# Tuning a minibinder against a UPF0102 protein

The target is UPF0102 protein SAMN02745247_02071 from Butyrivibrio hungatei, possibly just one domain of it: MSSKEIGKWYEIVAREYIKSNGGRILDANFRAKCGEIDIIAGDGEYLCFIEVKYRKDAKYGGPEAAVSLSKQKKICKTSLFYLLCHSLSEDIPIRYDVISISGEQDSVSIHWDKDSFDFI

The starting design is a helical minibinder of 93 residues: MRRLMLRLLRKIMKMDNPEEKVEEVKKFNEEILERVKELEERGDREEILEIIEQFIELVELFKMYLEYKGYDDDFDLDELDQFEELLEEVKRQ

The site centres on a target helix carrying K73, K77, L80, F81, L83, L84 and C85. Around it lie target K33 and C34, a loop from L88 to I92, the strand residue I94, and F119 and I120 at the chain's end. The binder meets this surface with helices 1 and 3.

Every structure and binding change here is computed, and none is measured in the lab. Each design is made from, and compared with, the best one so far, called the incumbent.

## 1. F62M/Y65F

F62M/Y65F leaves the binder's predicted hold on the target looser than the incumbent's. Both positions are in helix 3, where binder F62 grazes target L84 and Y65 lies against L84 and C85. The substitutions replace one ring with a flexible chain and strip the other of its hydroxyl. The variant cannot be placed reliably, so neither can be singled out.

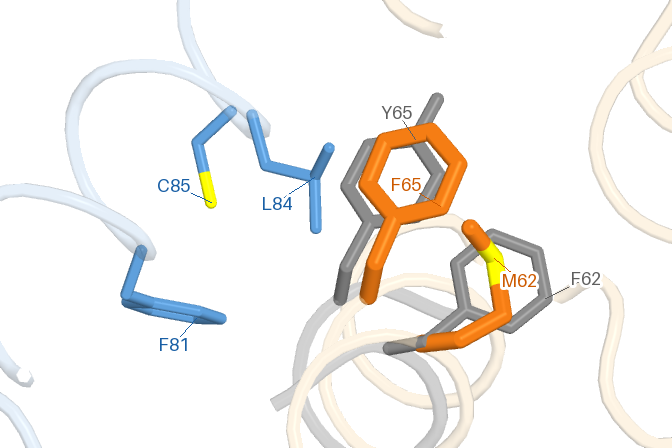
Binder Y65F and F62M near target F81, L84 and C85, with old side chains in gray, new ones in orange and target residues in blue. These views use one predicted model apiece and draw its polar contacts as dashes; the text counts only contacts that most of the models share.

## 2. E60W/Y65W

E60W/Y65W seems to diminish the modelled affinity. Binder W65 still covers target L84 and C85 and adds a hydrogen bond to the L84 backbone. Binder W60 rests on target C34 but cannot make the salt bridge that E60 forms with K77. Losing that charge pair may outweigh the gains, although the bulk of either tryptophan could also be responsible.

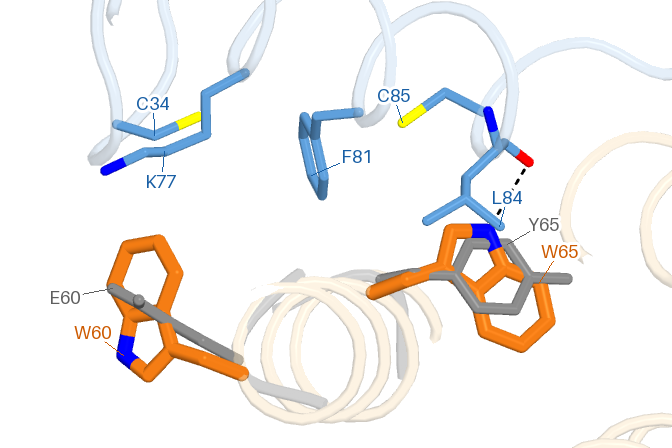
Binder Y65W and E60W beside target C34, K77, F81, L84 and C85.

## 3. I12V/F62Y

For I12V/F62Y, the predicted verdict is an impaired binder. Binder I12, in helix 1, and F62 each make only glancing contact with target L84. Valine removes a methyl group and tyrosine adds a polar hydroxyl, which might disturb packing within the binder. With no dependable pose, the contacts offer no explanation.

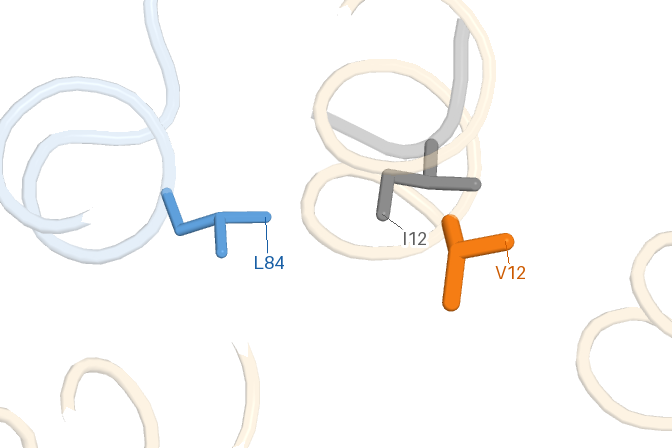
Binder I12V near target L84, with the variant laid onto the earlier design's pose.

## 4. Y65D

Once Y65D is made, the binder is expected to grip the target far more loosely than the incumbent does. The aromatic ring that covers target L84 and C85 becomes a short, charged side chain, and no trustworthy pose emerges. This lone substitution shows that position 65 matters. Aspartate probably covers the nonpolar patch poorly and is costly to remove from water; it is also a weak helix former.

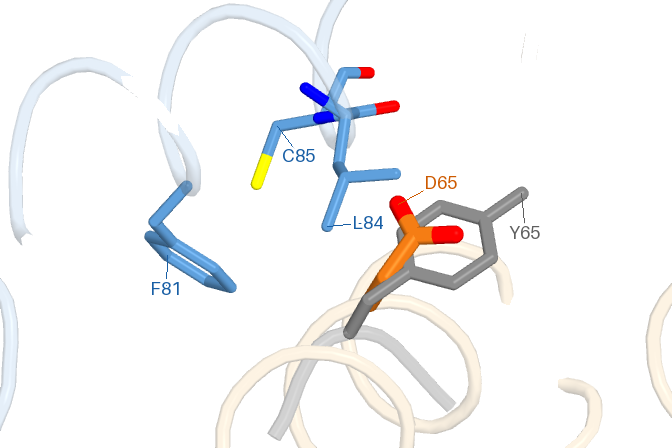
Binder Y65D beside target F81, L84 and C85.

## 5. E60R/E67Q

E60R/E67Q loosens the computed hold on the target. Binder E67, in helix 3, has no persistent target contact in the incumbent, whereas E60 pairs with target K77. Arginine would put a positive charge opposite that lysine, making E60R the likelier cause. That remains an inference, since two residues change and the pose is uncertain.

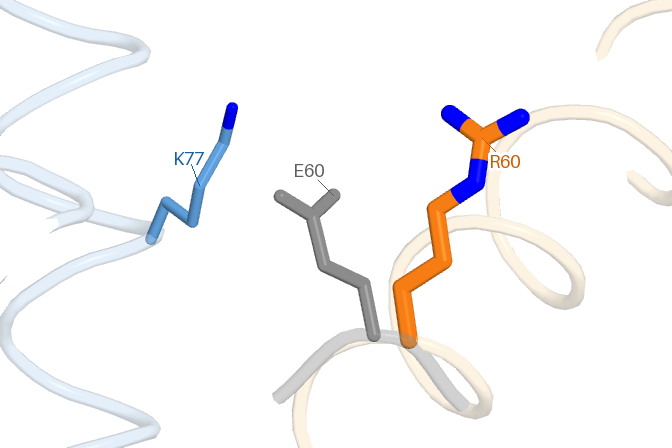
Binder E60R near target K77.

## 6. E57H/K69R

E57H/K69R appears to lower the predicted affinity. In helix 3, binder E57 rests against target K77, and K69 just brushes C85. Histidine replaces a flexible acid with a mostly neutral ring that may fit the lysine less well, while arginine keeps the charge at 69. The variant has no reliable pose in which to check this.

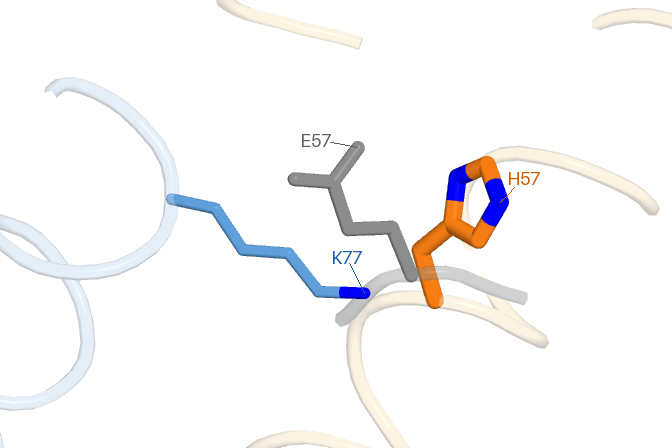
Binder E57H near target K77.

## 7. M13D/E67Q

The computed verdict on M13D/E67Q is a poorer binder. Binder M13, in helix 1, lies on target L83 and L84. D13 instead touches target S87 and hydrogen-bonds to the L88 backbone, while position 67 has no lasting target contact before or after. The new polar bond probably fails to repay the lost nonpolar packing, though E67Q may contribute.

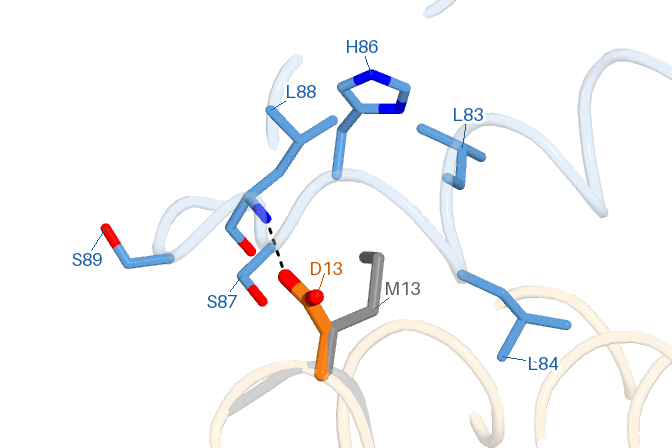
Binder M13D among target L83, L84, H86, S87, L88 and S89.

## 8. L6M/F62I

With L6M/F62I, the binder is predicted to grip more tightly than the incumbent does. In helix 1, binder L6 touches target I94, whereas M6 reaches L80 and F119, and neighbouring binder M5 now meets L80 too. Binder I62 only skims target L84, as F62 does. Binder R10 loses its packing on target D91, and L61 its packing on K77.

Methionine's long, flexible chain plausibly suits the nonpolar surface between the target's helix and its tail, but F62I could share the credit. Both substitutions carry forward in the new incumbent.

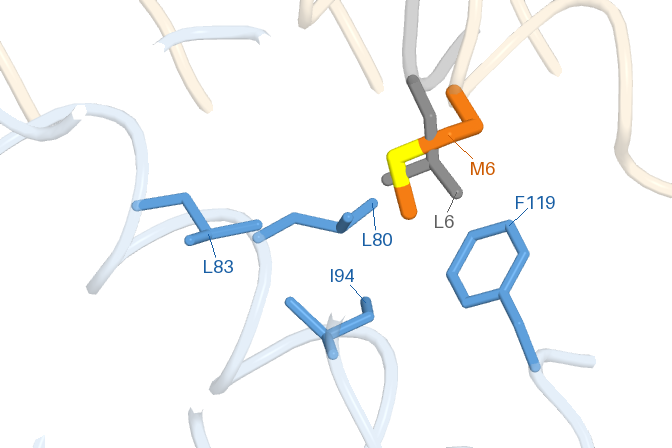
Binder L6M among target L80, L83, I94 and F119.

## 9. M6G/R10E

M6G/R10E leaves the predicted hold much looser. Glycine has no side chain to lay on target L80 and F119, and it barely reaches E90. Binder R10 hydrogen-bonds to the backbone of target E90 and I92; E10 loses these bonds and brings its negative charge close to D91.

Binder R2, M5 and L9 also lose packing on target I120, L80 and L84 respectively. Helix 1 seems to loosen along its length, and either substitution could contribute.

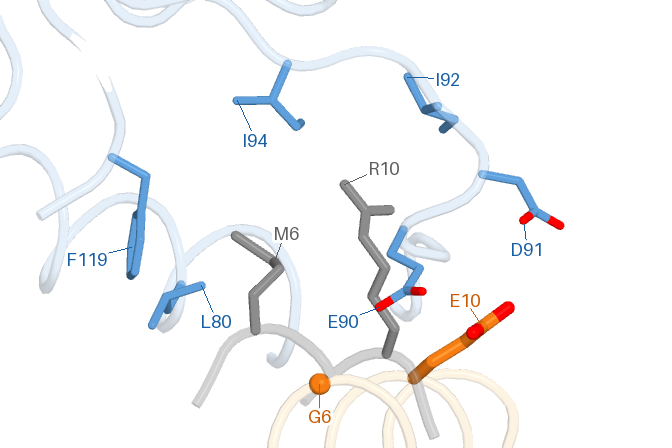
Binder R10E and M6G near target L80, E90, D91, I92, I94 and F119.

## 10. M1S

M1S seems to enhance the modelled affinity. Neither methionine nor serine at the binder's first position makes a sustained target contact, so the contacts do not explain the gain. Serine often caps the start of a helix and might steady helix 1, but this is conjecture. M1S joins L6M/F62I in the incumbent.

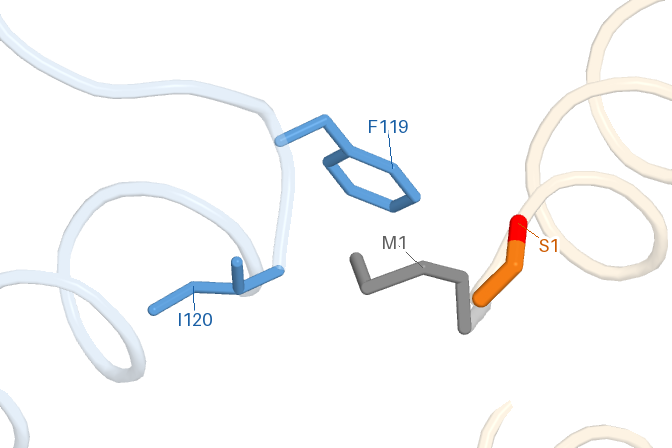
Binder M1S shown with target F119 and I120.

## 11. Y65T/Y68K

For Y65T/Y68K, the predicted verdict is a severely impaired binder. These tyrosines sit a turn apart on binder helix 3, with Y65 on target L84 and C85 and Y68 on F81 and C85. Small, branched threonine and charged lysine offer neither ring's broad surface, and the variant finds no convincing pose. Uncovering this patch is a likely cause, though each position's share is unknown.

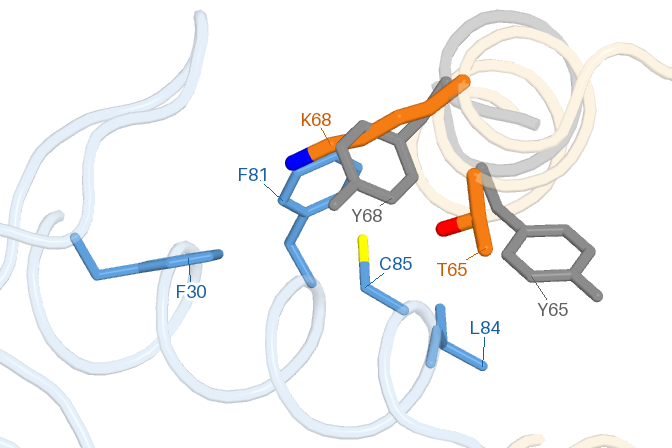
Binder Y65T and Y68K near target F30, F81, L84 and C85.

## 12. R2H/Y65T

Once R2H/Y65T is made, the expected grip is far looser than the incumbent's. Binder R2, at the start of helix 1, lies on target F119 and I120 and hydrogen-bonds to the I120 backbone. Histidine has less reach, and threonine again removes the ring over target L84 and C85. The pose is unreliable. The result fits a need for a large side chain at 65, but R2H may cost something too.

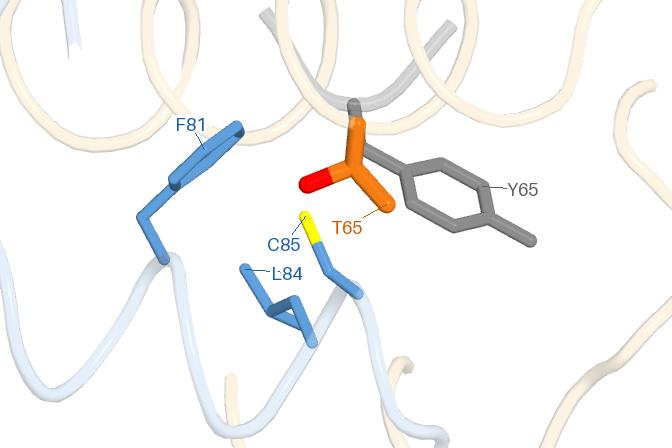
Binder Y65T beside target F81, L84 and C85.

## 13. K14R/Y65F

K14R/Y65F weakens the computed hold on the target. Binder R14, in helix 1, keeps the lysine's packing on target E90 and adds a salt bridge to it. Binder F65 still covers target L84 and C85. Elsewhere, binder L9 leaves target L83, R10 loses its hydrogen bond to the I92 backbone, and E57 comes off K77.

Those scattered losses may outweigh the new bridge. Both designs containing Y65F fall short, hinting that the hydroxyl helps, but neither isolates it.

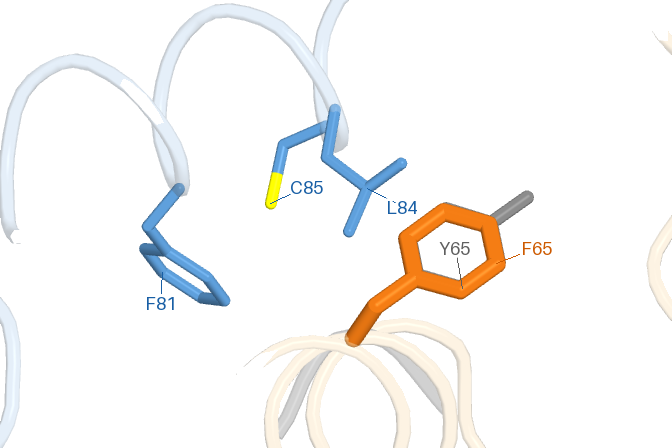
Binder Y65F beside target F81, L84 and C85.

## 14. E57M

E57M appears to diminish the predicted affinity sharply. Binder M57 rests on target K77 just as the glutamate does, so the local contact does not account for the drop. The differences lie in helix 1. Binder M13 gains packing on target L84 and K14 gains a salt bridge to E90, but M5 leaves F119, L9 leaves L83, and R10 loses its bond to the E90 backbone. In this background, the substitution may shift how the whole binder sits.

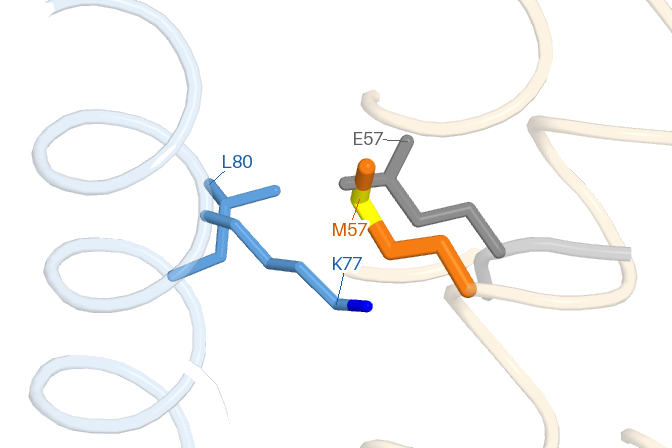
Binder E57M near target K77 and L80.

## 15. M5V/E57M

The computed verdict on M5V/E57M is an improved binder. Binder V5 touches target L80 and F119, as M5 does in the incumbent, and M57 stays against K77. The contact partners alone therefore reveal no reason for the gain.

This design differs from design 14 only by M5V, so valine makes the difference when M57 is present. Its compact side chain may seat helix 1 better, preserving the F119 contact that design 14 loses. M5V is not tested with E57, so whether M57 helps is unknown. Both substitutions enter the incumbent.

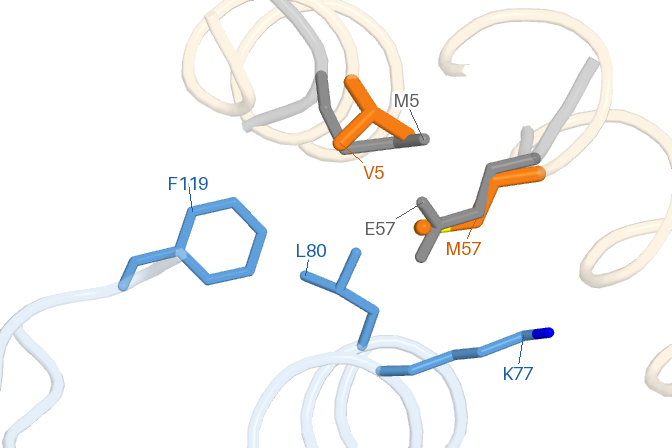
Binder M5V and E57M with target K77, L80 and F119.

## 16. R2H/R42Q

With R2H/R42Q, the binder is expected to grip far more loosely than the incumbent does. Binder R2 lies on target I120, close to the like charge of K73, whereas H2 lies on F119. Position 42, in helix 2, stays without a stable target contact. Binder M13 gains target L84, but V5 loses L80 and F119, and M6 loses F119.

Histidine should ease the charge repulsion, yet it may displace its neighbours from the nonpolar patch. An indirect effect of R42Q cannot be excluded.

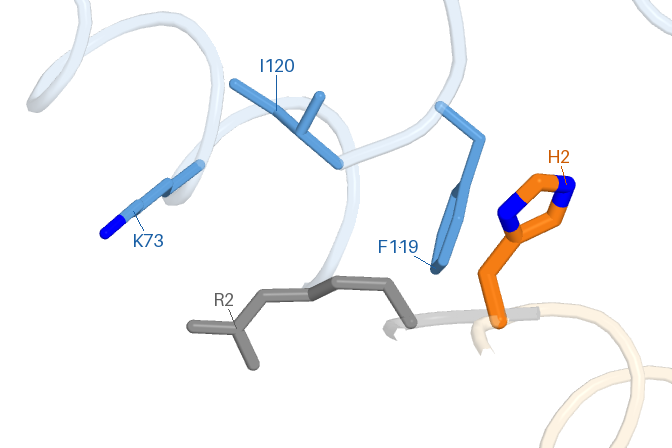
Binder R2H near target K73, F119 and I120.

## The best design and what the target wants

Design 15 is the best overall, carrying M1S/M5V/L6M/E57M/F62I. It is predicted to bind far better than the starting design, with a confidently modelled interface.

Its sequence is: SRRLVMRLLRKIMKMDNPEEKVEEVKKFNEEILERVKELEERGDREEILEIIEQFIMLVELIKMYLEYKGYDDDFDLDELDQFEELLEEVKRQ

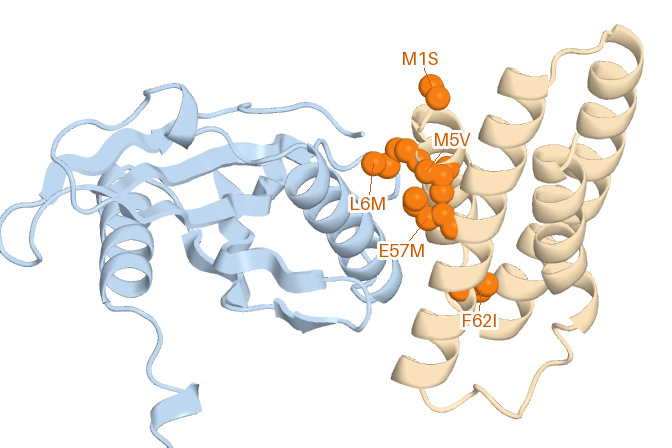
The whole final complex, with the target in pale blue, the binder in pale orange and side chains that differ from the start as orange spheres.

The predictions favor a nonpolar face wrapped around the target helix. In binder helix 1, compact V5 and flexible M6 cover target L80 and F119, with M6 also reaching I94. Binder L9, I12 and M13 continue the face over target L83, L84 and L88. In helix 3, binder L61 and M64 meet target F81, while Y65 and Y68 cover F81, L84 and C85 between them. Tyrosine is the preferred residue at 65, where every design with a replacement fares worse.

At the edges, the predictions favor keeping binder R2 by the target's tail, R10 bonded to the backbone of target E90 and I92, and E60 opposite K77. Binder E67 also forms a salt bridge with target K33 in the final model. Most of these preferences rest on paired substitutions or on contacts alone. Serine at binder position 1 is favored without a clear reason, and methionine at 57 is supported only alongside V5.

The predictions argue against small or charged residues on the nonpolar face, a positive charge facing target K77, and an acid near target D91. They also discourage accepting a new hydrogen bond or salt bridge at the price of existing packing.